A proline on one of the target's helices is the most distinctive residue of this site, with leucines and charged side chains nearby. The target is an arthropod COP9 signalosome complex subunit 8, and the binder was a 66-residue minibinder that met it with two helices.

Target sequence: MDMISNYKSLVSNLERQELNAAMNGPASPQIYGQLLAIYLLINDLPNAKLLWKRIPNEIKQSNPEIQAVWNVGVKLFKRELSDIYSLVDSVEWPLHLKNIMNCIKEATRNRMLNLIGKAYSYIRLDDVSSFLGYDETQTIEKIHALGWQYDCETRFVTPKKMPNTMDDSSNSTLDELMIKLTELVSFLEN

Starting binder: SMTLKERAEIRRDLTAALKAEFEQELAELQAAGDPADADDILQAKISIMRLQSKYNEYEQIIAENS

Structure prediction before any mutation:
């Protein structure tokens, strides 16, 4: 609740500043960069695409950090999640973007963990490490914290099975939609 | 220099155009009927709803500045 309110307030403030820029000149590059990064963080990909279309080309060309945020967005649009960690780490982010981009990394890692748990009954530790962008020690710590099993002799990981696997294709999709619709309505009404 | 109303009108129209792109994508995914597309279908539906909400926000601004 409080976390959603904080993002709603921040997004609304930046959106108001960006929309009103014509009265005071173009919006600052920092506003564009922060708004773009926050849209990616909250997984609001259509608004990220709308913003990208609105940013003047001169600002994109003069502010390489904005292009770098978009490059991360392209990976998210294509669902190439394993590429996110090195891409974010390869950029020296300015202070106003650093925390947001680190949050995007963590959100991506959590999303990848969920995908691994759904897709695999049995997976090599090395592959989990690659998917998470972790070294072996970090990977072992993470999978133990999740309650996943690791056989150190075979080096295979057994993810904890999600309940109602047979229902995931139909009921899970509807449940996800209803959850997201409820969150979206709450976010917009408040 | 454009007015707030004029900027909101341009953004509303861009929002509608992007929404129409997602509506076309959704229709194509549903017509194909491939169970592997379930996540893509969900994301298209969410995108359409978010764009409708944004469209409505711009409509409110336009109405307030008419």
């Amino acid at each position: 609740m409080d976390m959603i309110s904080n993002y709603k307030s921040l997004v609304s403030n930046l959106e108001r500043q960006e929309l009103n820029a014509a009265m005071n000149g173009p919006a600052s590059p920092q506003i564009y960069g922060q708004l773009l990064a926050i849209y990616l963080l909250i997984n609001d990909l259509p608004n990220a695409k709308l913003l990208w279309k609105r940013i003047p080309n001169e600002i994109k060309q003069s502010n390489p950090e904005i292009q770098a945020v978009w490059n991360v967005g392209v990976k998210l649009f294509k669902r190439e999640l394993s590429d996110i960690y090195s891409l974010v780490d390869s950029v020296e982010w300015p202070l106003h973007l650093k925390n947001i981009m680190n949050c995007i990394k963590e959100a991506t890692r959590n999303r990848m963990l969920n995908l691994i748990g759904k897709a695999y009954s049995y997976i090599r530790l090395d592959d989990v490490s690659s998917f998470l962008g972790y070294d072996e020690t970090q990977t072992i710590e993470k999978i133990h914290a999740l309650g996943w099993q690791y056989d150190c002799e075979t080096r295979f990981v057994t993810p904890k099975k999600m309940p109602n696997t047979m229902d995931d294709s139909s009921n899970s999709t509807l449940d996800e939609l209803m959850i997201k619709l409820t969150e979206l309505v709450s976010f917009l009404e408040n | 220099s454009m007015t707030l109303k004029e900027r909101a009108e341009i953004r509303r129209d861009l929002t509608a155009a992007l929404k129409a792109e997602f509506e076309q994508e959704l229709a194509e995914l549903q017509a194909a009927g491939d169970p592997a597309d379930a996540d893509d279908i969900l994301q298209a539906k969410i995108s359409i709803m978010r764009l409708q909400s944004k469209y409505n926000e711009y409509e409110q601004i336009i109405a307030e500045n008419s």

All structures and binding changes here were predicted by a model, not measured. Each round mutated the incumbent, meaning the best binder so far, and was compared with it.

## Round 1: Phe22 to Tyr

Phe22, in the binder's first helix, only grazed the target's Pro46 and Lys49. The Tyr variant scored above the start and became the incumbent. Tyr22 hydrogen-bonded to Lys49, so the likely benefit was a hydroxyl that reached a polar partner while the ring was preserved.

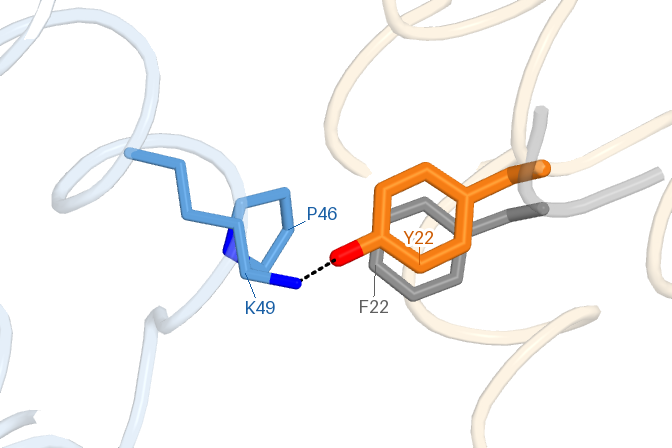
Phe22 to Tyr, with the old side chain gray, the new one orange and the target's Pro46 and Lys49 blue. These views use one predicted model apiece and draw its polar contacts as dashes; only those that persist from model to model count as bonds in the text.

## Round 2: Arg11 to Lys, Ile46 to Thr

Arg11, in helix 1, formed a salt bridge with target Glu18 and lay against Leu19 and Arg54, while binder Ile46, in helix 2, had no consistent partner. Together the mutations scored far below the incumbent and were dropped. The model could not place this variant reliably. Lysine may lack the reach and flat packing surface of arginine, but neither mutation was tested alone.

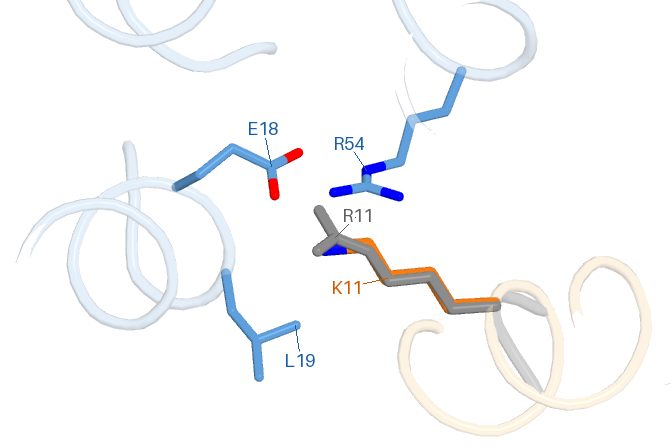
Arg11 to Lys, overlaid on the earlier pose, with target Glu18, Leu19 and Arg54.

## Round 3: Leu4 to Ser

Near the start of helix 1, Leu4 rested on the target's Leu19. Serine was predicted to diminish binding sharply, so leucine stayed. No dependable pose emerged, though a small polar side chain would plausibly leave that hydrophobic spot uncovered.

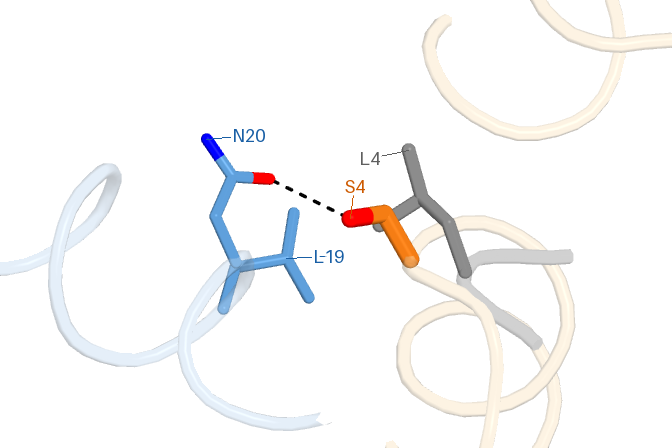
Leu4 to Ser beside target Leu19 and Asn20.

## Round 4: Leu4 to Asp, Arg50 to His

This round replaced both Leu4, the partner of target Leu19, and Arg50 in helix 2, which touched target Pro46 and salt-bridged to Asp44. The pair was expected to hurt badly and was discarded. Again the binder's placement was uncertain. Another short polar residue at position 4 might have been enough to cause this, but the histidine's share could not be separated.

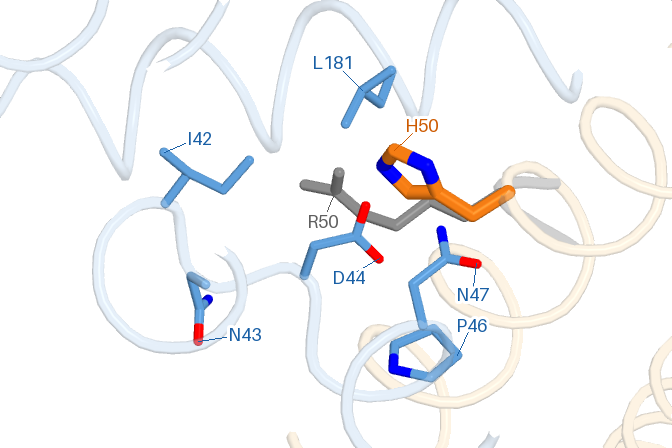
Arg50 to His, overlaid on the earlier pose, with target Ile42, Asn43, Asp44, Pro46 and Asn47.

## Round 5: Met49 to Glu

Met49, in helix 2, had no stable contact with the target in the incumbent. Glutamate was predicted to boost binding and was carried forward. It found no steady partner either, but binder Asp39 gained a salt bridge to target Arg79, and binder Arg50 a hydrogen bond to the backbone of target Asn43. The benefit may have been indirect, since the residue's own contacts did not explain it.

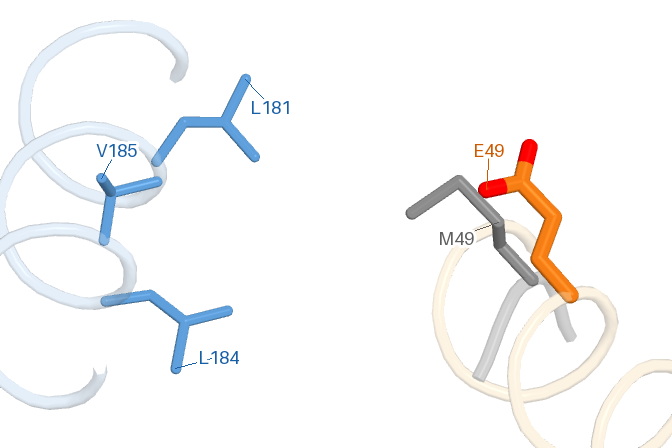
Met49 to Glu with target Leu181, Leu184 and Val185.

## Round 6: Arg50 to Ala

Arg50 now engaged the target through the Asn43 backbone, the Asp44 salt bridge and packing against Asp44 and Pro46. Alanine scored below the incumbent and was not kept. It merely brushed Asp44, and the bridge from binder Asp39 to target Arg79 disappeared. A methyl group was probably too small to cover this patch.

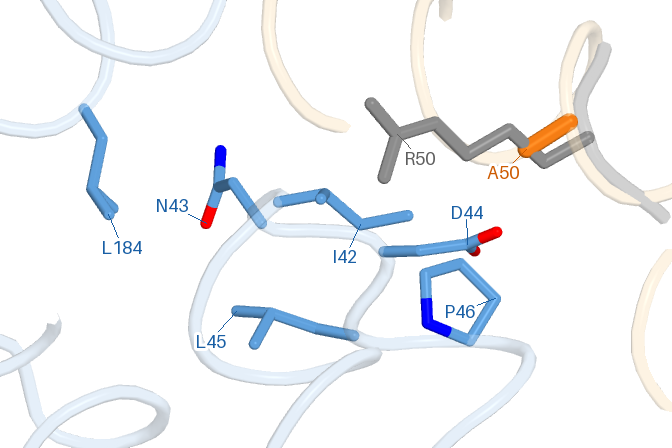
Arg50 to Ala with the target stretch from Ile42 to Pro46.

## Round 7: Arg50 to Ile

The same arginine, spanning target Asn43, Asp44 and Pro46, was next exchanged for a branched hydrophobic residue. The variant scored about level, and the incumbent stayed. Ile50 lost the polar interactions but still leaned on Pro46, suggesting that good packing there could make up for the missing salt bridge.

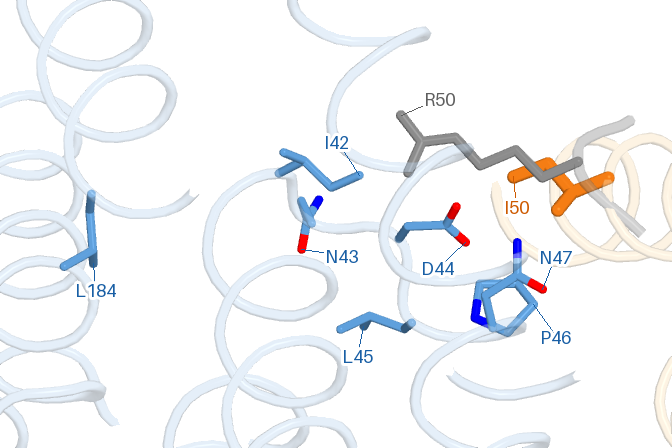
Arg50 to Ile with the target stretch from Ile42 to Asn47.

## Round 8: Ser47 to Ala, Arg50 to Leu

Ser47 and Arg50, a turn apart in helix 2, both touched target Pro46, with the arginine also holding Asn43 and Asp44. Changing both was expected to hurt, and neither mutation was retained. Ala47 scarcely reached the proline, and Leu50 lay only against Asp44. Poorer coverage of Pro46 would fit the previous rounds, although either mutation could have been responsible.

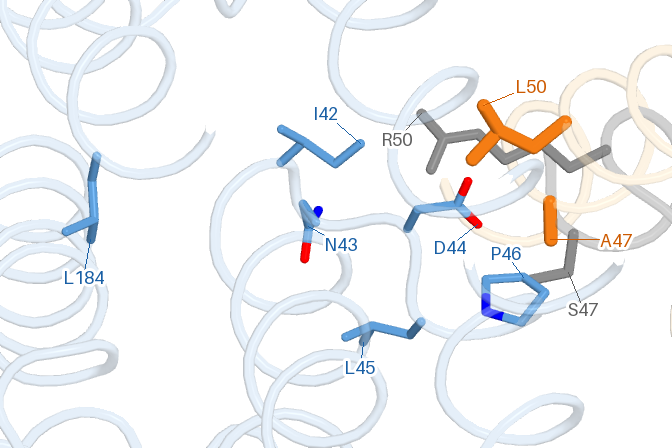
Ser47 to Ala and Arg50 to Leu with target Ile42 through Pro46.

## Round 9: Lys54 to Met

Lys54, further along helix 2, made a salt bridge with target Glu15. Methionine was predicted to diminish binding, so lysine remained. Met54 settled against target Asn47 and Leu50, while binder Leu18 and Ser47 lost target Pro46, and binder Arg50 lost its hydrogen bond to the target backbone. The new packing apparently could not replace the charge pair and those contacts.

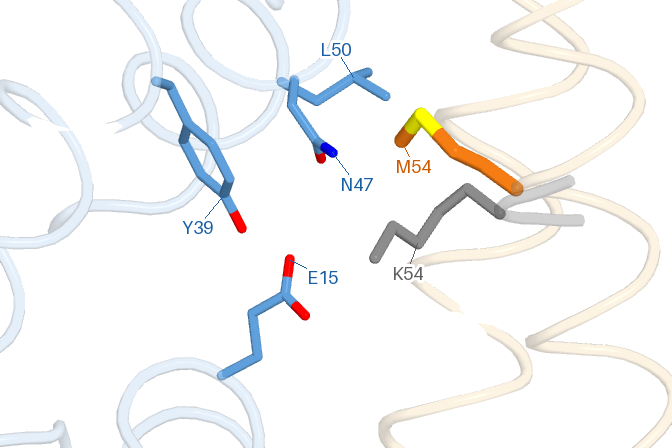
Lys54 to Met among target Glu15, Tyr39, Asn47 and Leu50.

## Round 10: Leu14 to Asp

Leu14, in helix 1, made only glancing contact with target Leu50. With aspartate there, the design scored above the incumbent and replaced it. Asp14 formed a salt bridge with target Lys53, probably a better use of a position where leucine had little to pack against.

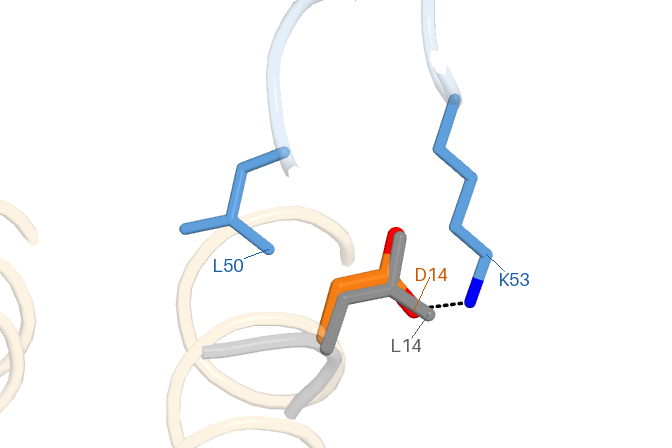
Leu14 to Asp near target Leu50 and Lys53.

## Round 11: Arg7 to Val, Ile46 to Asp

Arg7, in helix 1, hydrogen-bonded to the backbone of target Leu19 and lay across Ala22 and Met23. Binder Ile46 still had no regular partner. The combination was expected to help, and both mutations were kept.

Val7 nestled against target Leu19, Ala22 and Met23, whereas Asp46 only skimmed target Asn43. Binder Met2 gained a backbone-to-backbone hydrogen bond with Met23, binder Leu4 reached that same methionine, and binder Gln43 hydrogen-bonded to target Arg79. A compact valine may have let the helix sit closer to the nonpolar patch, but the credit belonged to the pair.

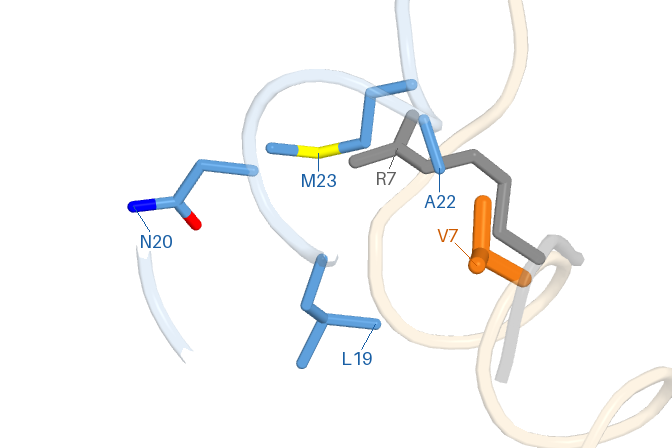
Arg7 to Val with target Leu19, Asn20, Ala22 and Met23.

## Round 12: Ser47 to Leu

Ser47 sat against target Pro46 and this time was mutated alone. Leucine scored far below the incumbent and was rejected. It still touched the proline, but binder Arg50 lost its packing with target Asp44 and its backbone hydrogen bond, which by then went to target Ile42. The extra bulk likely disturbed a close fit.

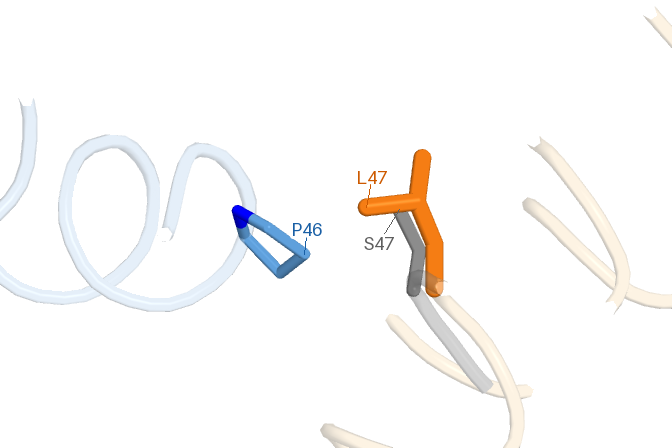
Ser47 to Leu beside target Pro46.

## Round 13: Arg11 to Val

Arg11 paired with target Glu18 and touched Leu19, but also lay close to the like charge of target Arg54. Valine was predicted to diminish binding greatly, leaving the incumbent in place. Val11 hardly reached Arg54, and new contacts from binder Leu51 and Tyr58 to target Leu50 and Leu19, respectively, did not compensate. Arginine's salt bridge and packing seemed to outweigh any repulsion.

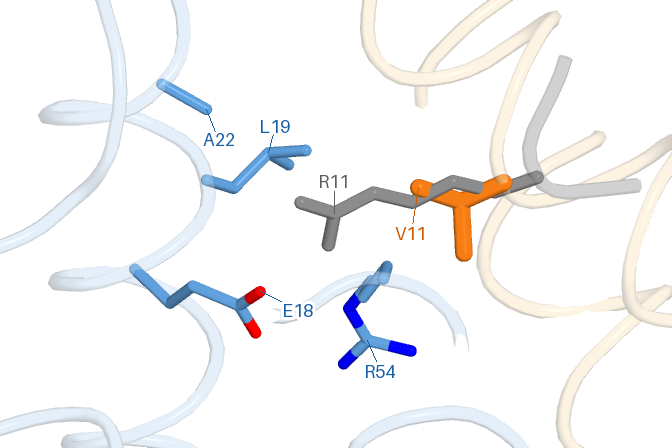
Arg11 to Val with target Glu18, Leu19, Ala22 and Arg54.

## Round 14: Arg11 to Glu, Asp40 to Phe

Both old residues made salt bridges, Arg11 to target Glu18 and Asp40, in helix 2, to target Arg79. The double mutant scored far below the incumbent and was set aside. Glu11 lay against target Arg54 without a salt bridge, and Phe40 found no lasting contact. Binder Asp14 and Leu51 gained some packing, but Arg50 lost its bond to target Ile42. Losing both charge pairs was a plausible cause, with their shares unresolved.

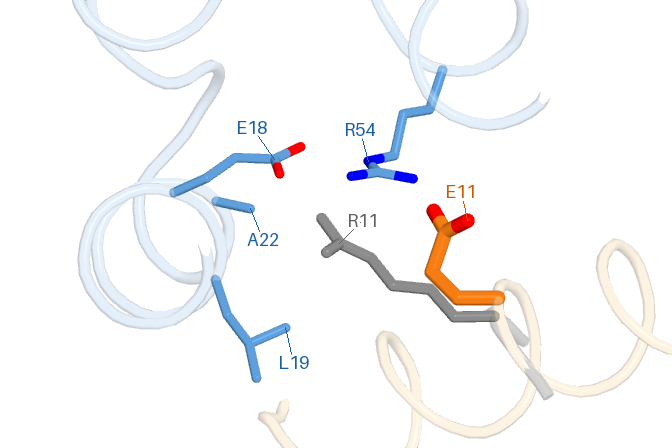
Arg11 to Glu with target Glu18, Leu19, Ala22 and Arg54.

## Round 15: Gln43 to Tyr

Gln43, in helix 2, hydrogen-bonded to target Arg79. Tyrosine left predicted binding essentially unchanged and was not adopted. It packed against Arg79 instead, while binder Arg50 lost its bond to the target's Ile42 backbone. Packing may have roughly offset the lost hydrogen bonding.

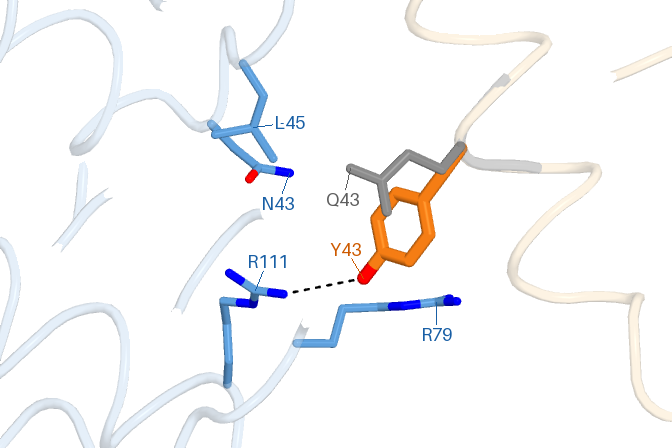
Gln43 to Tyr with target Asn43, Leu45, Arg79 and Arg111.

## Round 16: Leu4 to Lys

By now Leu4 touched both Leu19 and Met23 on the target. Lysine was expected neither to help nor to hurt, so leucine stayed. Lys4 kept both contacts, although binder Val7 and Arg11 slipped off Leu19. Its long aliphatic stem presumably stood in for leucine.

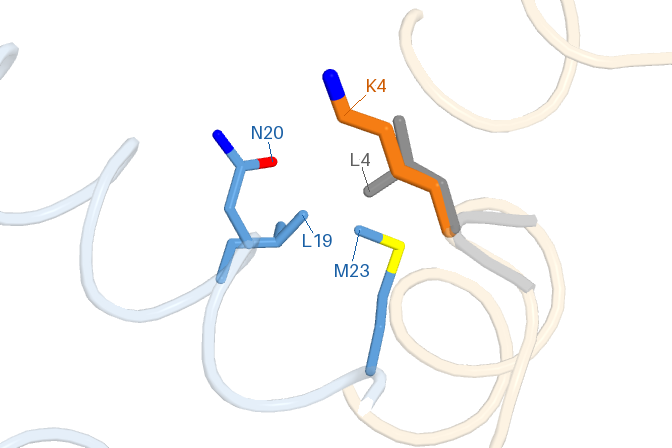
Leu4 to Lys near target Leu19, Asn20 and Met23.

## Round 17: Leu51 to Lys

Leu51, in helix 2, rested on target Pro46. This mutation was expected to hurt severely and was dropped. Lys51 formed a salt bridge with target Asp44, but the pose shifted. Binder Asp14, Leu18 and Tyr22 found new contacts, while Met2 and Val7 lost target Met23 and Arg11 lost target Leu19. Satisfying the new charge apparently came at the cost of the wider fit.

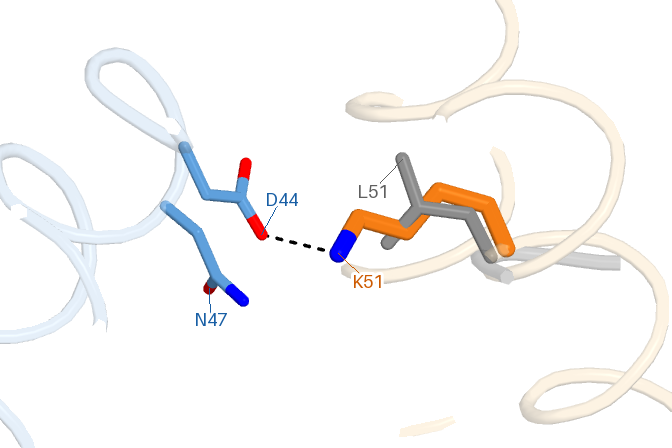
Leu51 to Lys, with the old binder overlaid on the new pose, near target Asp44 and Asn47.

## Round 18: Leu4 to Tyr

Leu4, lying on target Leu19 and Met23, was swapped for an aromatic residue. The variant scored on a par with the incumbent, which was retained. Tyr4 kept both contacts and added target Asn20, consistent with a position that accepted various side chains large enough to cover the patch.

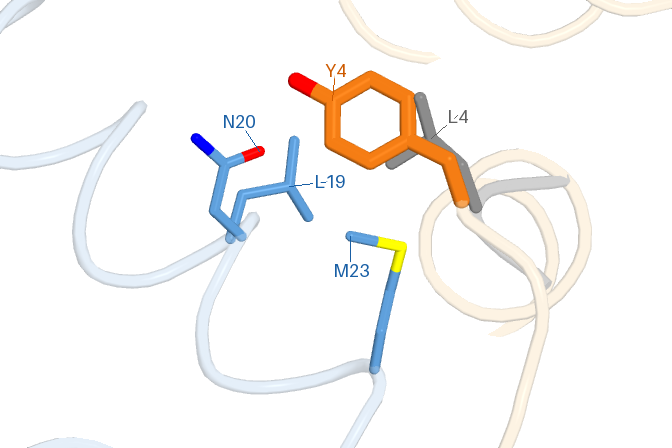
Leu4 to Tyr near target Leu19, Asn20 and Met23.

## The best design and what the predictions favored

The best design carried Arg7 to Val, Leu14 to Asp, Phe22 to Tyr, Ile46 to Asp and Met49 to Glu. It scored far above the start, with a confidently predicted interface.

Final binder: SMTLKEVAEIRRDDTAALKAEYEQELAELQAAGDPADADDILQAKDSIERLQSKYNEYEQIIAENS

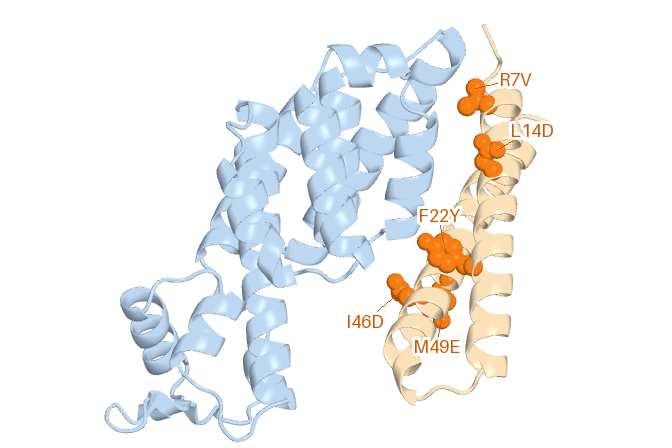
The whole final complex, with the target pale blue, the binder pale orange and side chains that differ from the start as orange spheres.

The predictions favored a binder that covered two nonpolar patches. Over the target's Leu19, Ala22 and Met23, that meant a sizeable side chain at binder position 4, where Leu, Lys and Tyr were comparable, alongside Val7, whose benefit was seen only together with Asp46. Around the target's Pro46 and Leu50, the binder placed Thr15 and Leu18, both untested, with a small Ser47 and a hydrophobic Leu51. Binder position 50 did best with Arg or Ile, each of which reached the proline.

Around those patches, the predictions favored matched polar partners: binder Arg11 for target Glu18, Lys54 for target Glu15 and Tyr22 for target Lys49. Binder Asp39, Asp40 and Gln43 gathered at target Arg79, with Tyr tolerated at 43. Acidic residues were also preferred at binder positions 14 and 49, although neither held a steady contact in the final model.

The binder changes to avoid, by these predictions, were a short polar residue at 4, loss of the arginine at 11, bulk at 47, truncation at 50, lysine at 51 and loss of the positive charge at 54. Several of them created new contacts and still scored below the incumbent, so each gain had to be weighed against what the rest of the interface gave up.